Q: What surface does this 66-residue minibinder cover on its target, the Tle cognate immunity protein 4 C-terminal domain-containing protein from Ralstonia?

Target: MKNHIAFVFYDDGEGDSALVVSFHAKNFSGRGVAYFDAENISLMLDSFSVYPILSEKPPKIEWGTIDLSNPKGGLKEEHLHFSVWPLDTKGHLVASIRAAVPYVNIAGRFQYHASVDISTTYAAMTQFVEDMKSMLRGELSEVVLEEVIG

Starting binder: MRKISKKIDKKLRAIVRSMGYTQEISEVYEDDDGGVVVVIPDDFNGTNLNLAFEDDELVEAKIEEQ

A: It covers an acidic loop (D12, E14, D16), an aromatic patch (Y35, F36) and a strand running from W63 into a loop bearing I66 and L68. All structures and binding effects here are computed, and none has been checked by experiment.

Q: The first round makes K10L, L58R and A61L in the binder. K10 forms salt bridges with target D12 and E14, while L58 and A61 graze target L68. What happens?

A: The set is predicted to be harmful, and no reliable pose emerges. Losing the charge pairs may contribute. The starting design remains the parent sequence, the best so far.

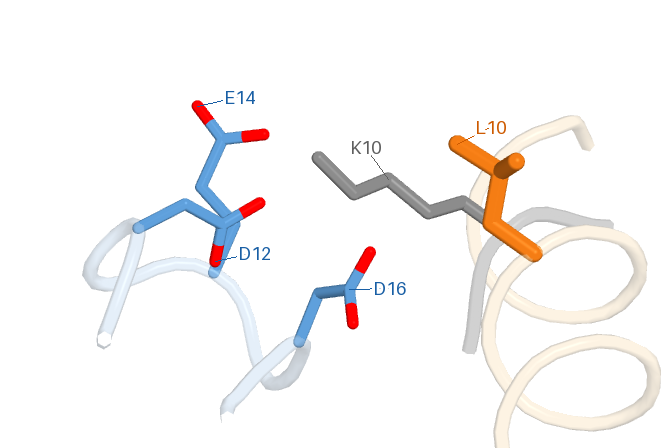
K10L overlaid on the parent pose near target D12, E14 and D16, with the old side chain gray, the new orange and target residues blue. Only one of the repeated predictions is pictured each time, with dashes for its possible hydrogen bonds; the text goes by what most predictions agree on, which may be fewer bonds.

Q: What about K10I with Y21K? Besides K10's salt bridges, this involves Y21, which rests on target T65 and L68 and hydrogen-bonds to the I66 backbone.

A: The pair is predicted to be harmful, leaving the placement uncertain. Isoleucine cannot pair with acids, and lysine probably replaces the ring poorly.

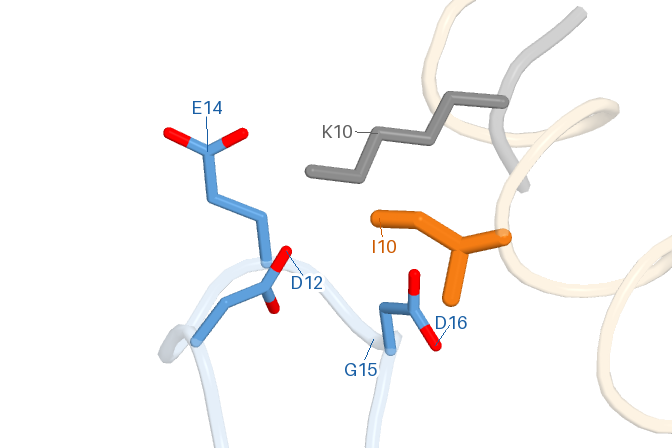
K10I overlaid near target D12 and E14.

Q: And K10E, R17L and D42N? K10 pairs with the acidic loop, R17 pairs with target D16 and lies against Y35, and D42 brushes target N105.

A: These are predicted to be harmful, with no dependable pose. Removing two positive charges and adding a negative one plausibly clashes with the loop's acidity.

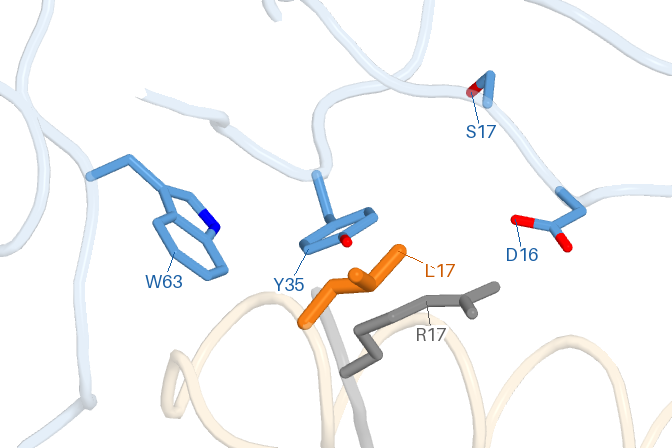
R17L overlaid near target D16 and Y35.

Q: Next come A14R, G35D and E60K. A14 skims target G15 and D16; the others make no lasting contact.

A: The change is predicted to be harmless but no improvement, so it is dropped. R14 lies against target G15 and bonds to its backbone, and binder L49 and L51 reach target L68, without evident benefit.

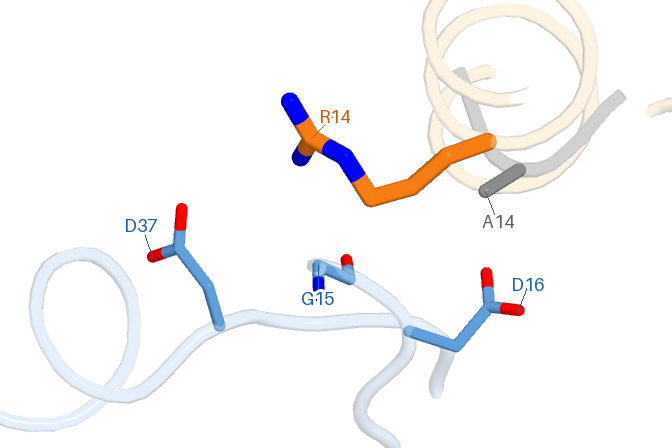
A14R near target G15, D16 and D37.

Q: How do G20E, Y21H and F44D fare? G20's backbone bonds to target T65, Y21 covers target T65 and L68, and F44 touches target N105.

A: They are predicted to be harmful, and the model cannot settle on a pose. The loop may need glycine's flexibility, or the two large rings.

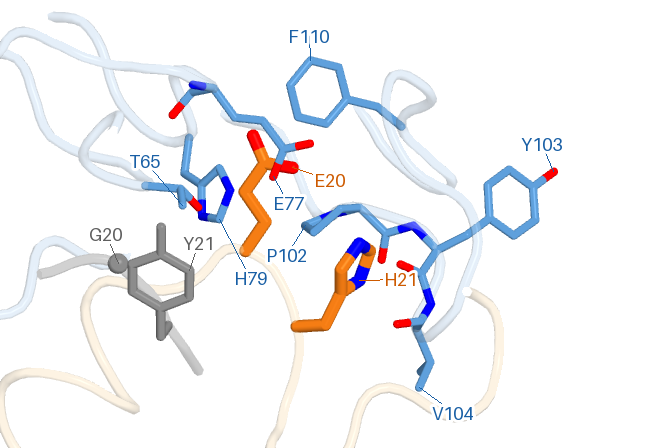
G20E and Y21H overlaid near target T65, E77 and H79.

Q: Suppose A14R comes with S18F and I25V. A14 has only its light contacts, S18's backbone bonds to target W63, and I25 has no steady partner.

A: This is predicted to be harmless, with no net gain, and the parent sequence stays. R14 again meets target G15, and F18 keeps the backbone bond while adding target Y35 and F36. Binder Y21 loses its hydrogen bond, perhaps offsetting that.

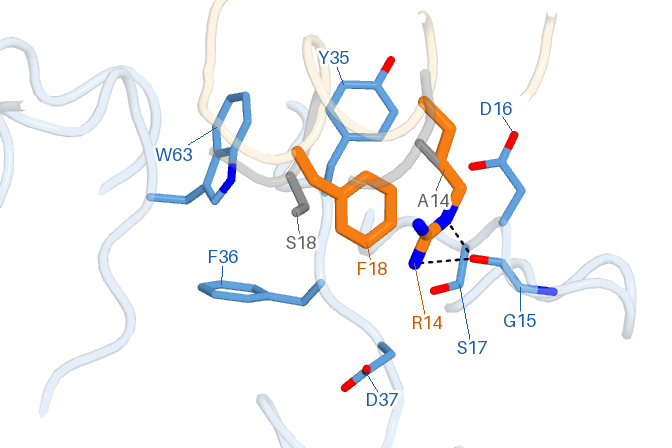
S18F and A14R near target G15, Y35, F36 and W63.

Q: What of A14F and R17K, where A14 hardly reaches the target and R17 engages target D16 and Y35?

A: The pair is predicted to be very helpful and becomes the parent sequence. F14 spreads across target D16, S17, Y35, F36 and D37, K17 keeps arginine's contacts, and binder L49 and L51 meet target L68. The ring probably fills space that alanine left empty, though neither edit appears alone.

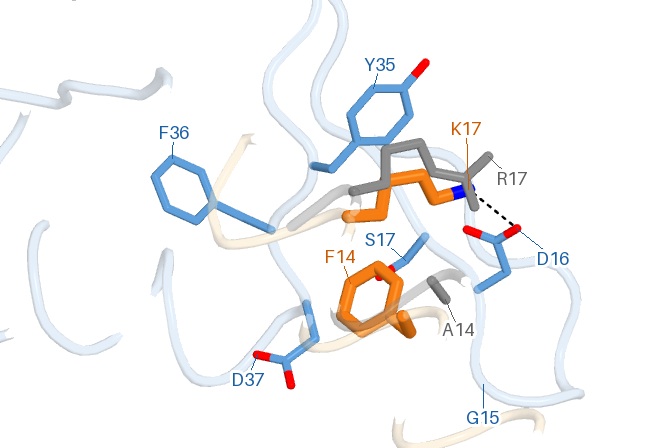
A14F and R17K near target D16, S17, Y35, F36 and D37.

Q: Then S18V and F44T? S18 has its backbone bond to target W63, and F44 started out against target N105.

A: They are predicted to be very harmful, with no trustworthy pose. Valine's branching near the backbone may suit the helix poorly, or the smaller threonine may be responsible.

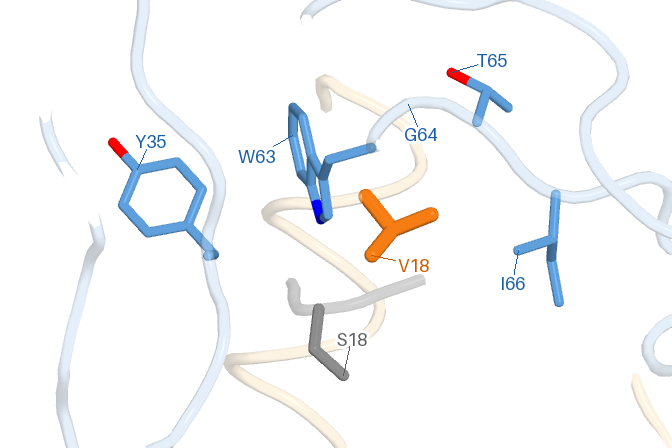
S18V overlaid near target Y35 and W63.

Q: I4V and I15L change residues with no steady target contact. Does that matter?

A: Together they are predicted to be helpful, and both are kept. Neither gains a contact, and binder K10 even loses its bridge to target D12, so the contacts do not explain the gain.

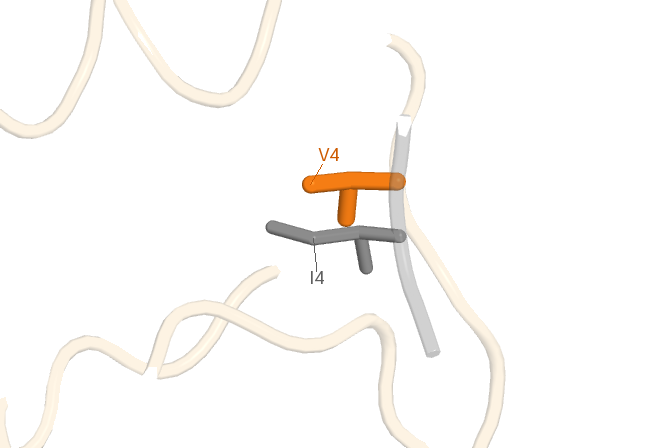
I4V, with no target residue close enough to draw.

Q: How about L12A, S18N and L51I? L12 has no steady contact, S18 bonds through its backbone to target W63, and L51 leans on target L68.

A: The trio is predicted to be helpful and is carried forward. N18 keeps its backbone bond and adds hydrogen bonds to target N40 and the Y35 backbone, a plausible benefit of its amide. I51 still meets target L68, and binder K10 regains target D12.

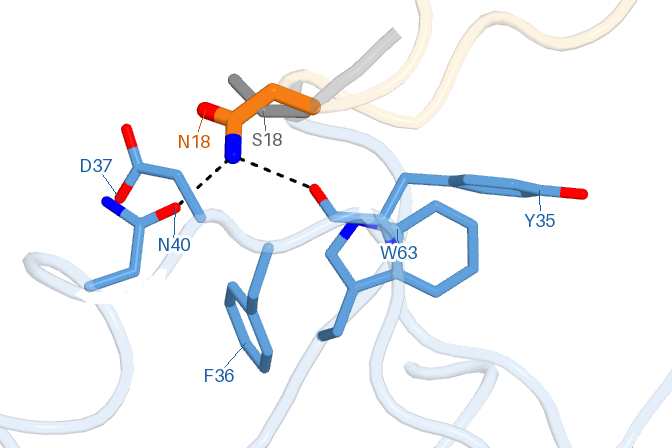
S18N near target Y35, N40 and W63.

Q: Now F14V and N18H. F14 covers target S17 and Y35 through D37, and N18 bonds to target Y35, N40 and W63.

A: The result is predicted to be strongly harmful. V14 reaches only target G15 and D16, while H18 touches Y35 but keeps only the W63 bond. Both losses probably loosen the hold on the aromatic patch.

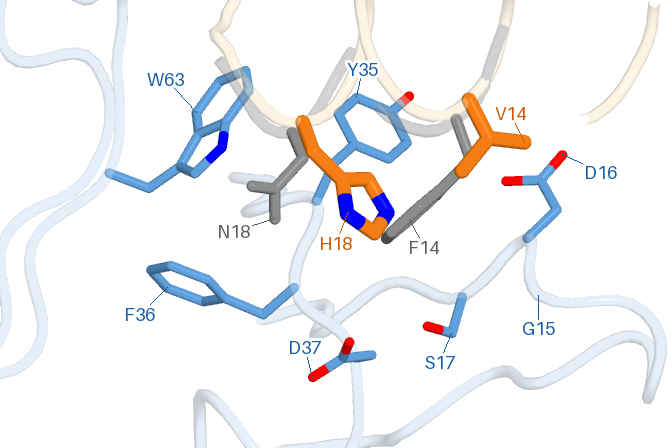
N18H and F14V near target D16, Y35, F36 and W63.

Q: What do K17M and Y21L do? K17 engages target D16 and Y35, and Y21 holds target T65, I66 and L68.

A: They are predicted to be very harmful, and the pose becomes uncertain. Hydrophobic bulk apparently cannot replace the charge, the ring or both.

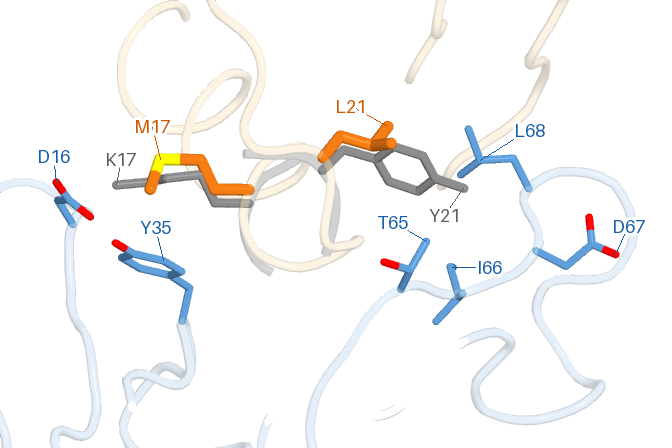
Y21L and K17M overlaid near target D16, Y35, T65 and L68.

Q: And N18L with A61N? N18 has its three hydrogen bonds, and A61 now sits against target L68.

A: This round is predicted to be severely harmful, with no convincing pose. Leucine's side chain cannot hydrogen-bond, and asparagine may be too polar beside target L68.

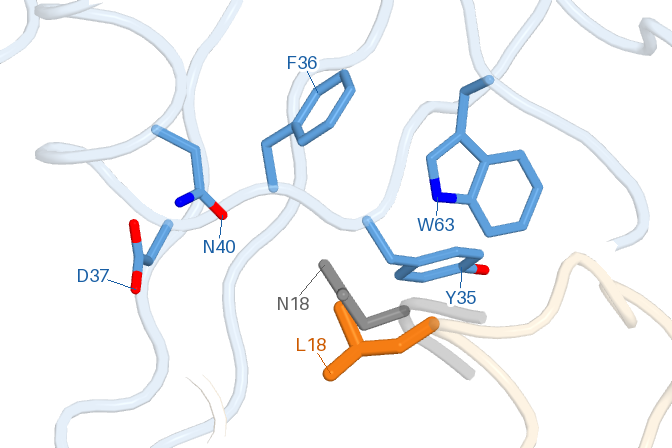
N18L near target Y35, N40 and W63.

Q: Consider M1K, F14W and D55N. Only F14 has steady contacts, on target S17 and Y35 through D37.

A: The combination is predicted to be helpful and becomes the parent sequence. W14 covers target D16 and Y35 through D37 and bonds to the S17 backbone. Its larger ring and NH group likely help, although the other edits also make the binder more positive.

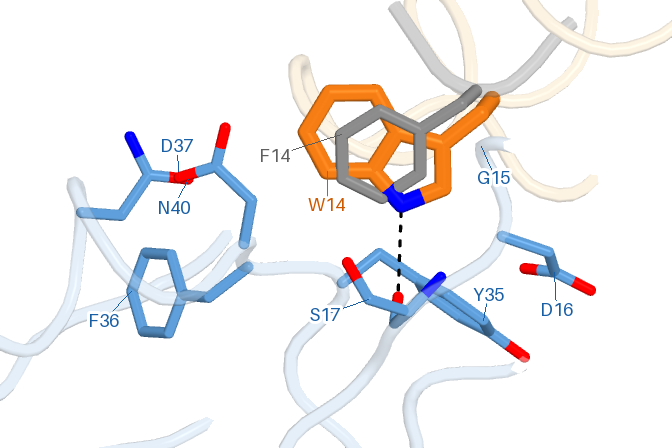
F14W near target D16, S17, Y35, F36 and D37.

Q: What follows from K10R and M19N? K10 bridges target D12 and E14. M19 rests on target I66 and L68 and bonds backbone to backbone with I66.

A: They are predicted to be very harmful. R10 keeps both bridges, but N19 only skims the target, and binder W14, G20 and Y21 lose hydrogen bonds. That points to the loss of methionine's hydrophobic anchoring.

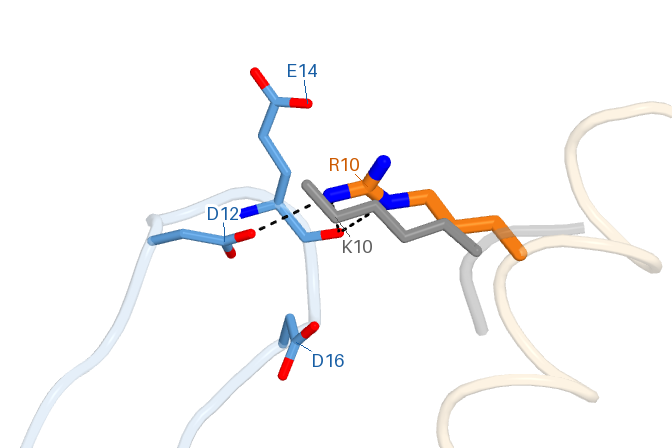
K10R near target D12, E14 and D16.

Q: Take N18L, F44Y and L58A. N18 bonds to target Y35, N40 and W63, F44 grazes target N105, and L58 contacts target L68 and P71.

A: These are predicted to be markedly harmful, and no clear pose forms. Losing the amide and shrinking a hydrophobic contact could both matter.

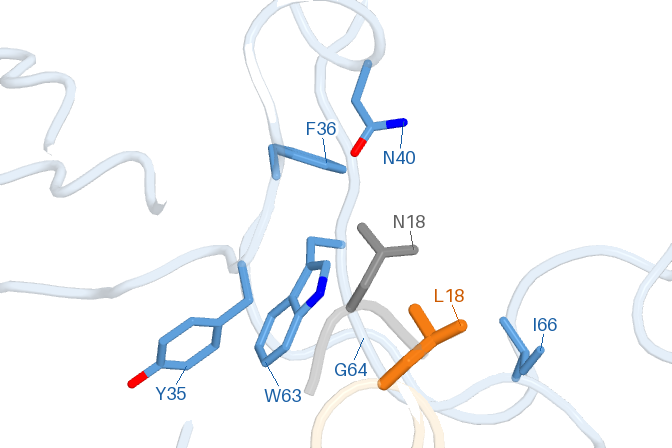
N18L overlaid near target Y35, N40 and W63.

Q: What about Y21T and A61S? Both old residues touch target L68, and Y21 also holds T65 and I66.

A: The pair is predicted to be very harmful. T21 retains only target L68, and S61 brushes L68 and S69. Binder K17 loses its salt bridge and M19 its backbone bond, suggesting that the ring steadies the wider interface.

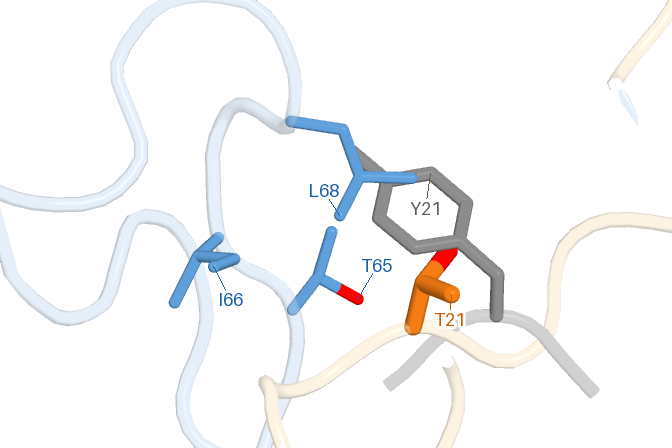
Y21T near target T65, I66 and L68.

Q: And K10N, K17V and M19F? The lysines pair with the acidic loop, and M19 lies on target I66 and L68.

A: They are predicted to be strongly harmful, with no reliable placement. Both charges vanish, so phenylalanine's own effect is unclear.

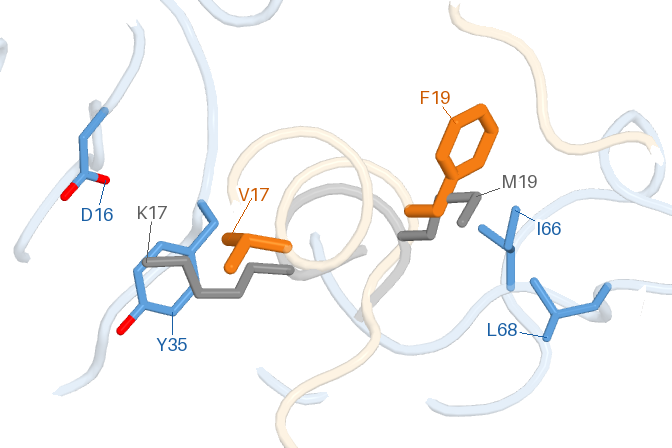
M19F and K17V overlaid near target D16, Y35, I66 and L68.

Q: How does K10R do with L58D, given K10's bridges to target D12 and E14 and L58's contact with target L68 and P71?

A: This is predicted to be very harmful, leaving no credible pose. Arginine preserved the bridges earlier, so an acid against a hydrophobic patch is the likelier cause.

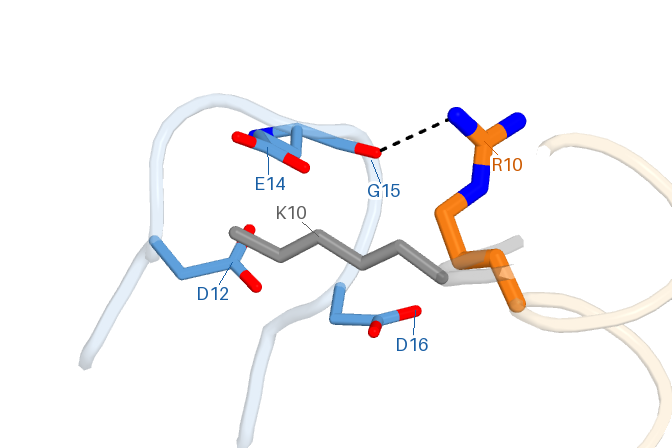
K10R overlaid near target D12, E14 and D16.

Q: Which design comes out best?

A: The one carrying M1K, I4V, L12A, A14W, I15L, R17K, S18N, L51I and D55N. It is predicted to be far better than the start, with a confidently modelled interface.

Final binder: KRKVSKKIDKKARWLVKNMGYTQEISEVYEDDDGGVVVVIPDDFNGTNLNIAFENDELVEAKIEEQ

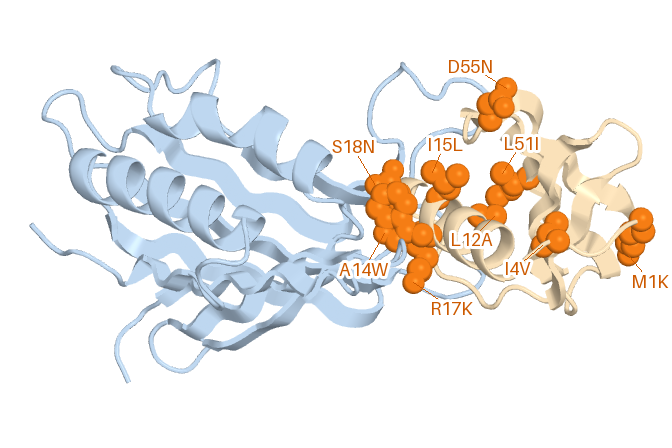
The final complex, with the target pale blue, the binder pale orange and changed side chains as orange spheres.

Q: What does this target want from a binder?

A: The predictions favor positive charges at binder positions 10 and 17, facing target D12, E14 and D16. They favor a large aromatic at 14 over target Y35 through D37, and asparagine at 18 bonding to target Y35 and N40. Binder M19, G20 and Y21 hold target T65, I66 and L68, while nonpolar residues at binder 49, 51, 58 and 61 surround that leucine.

Most edits come in groups, so individual credit is tentative. Still, the predictions argue against removing either charge, shrinking the rings at 14 or 21, placing valine or leucine at 18, or putting polar side chains at 19, 58 or 61.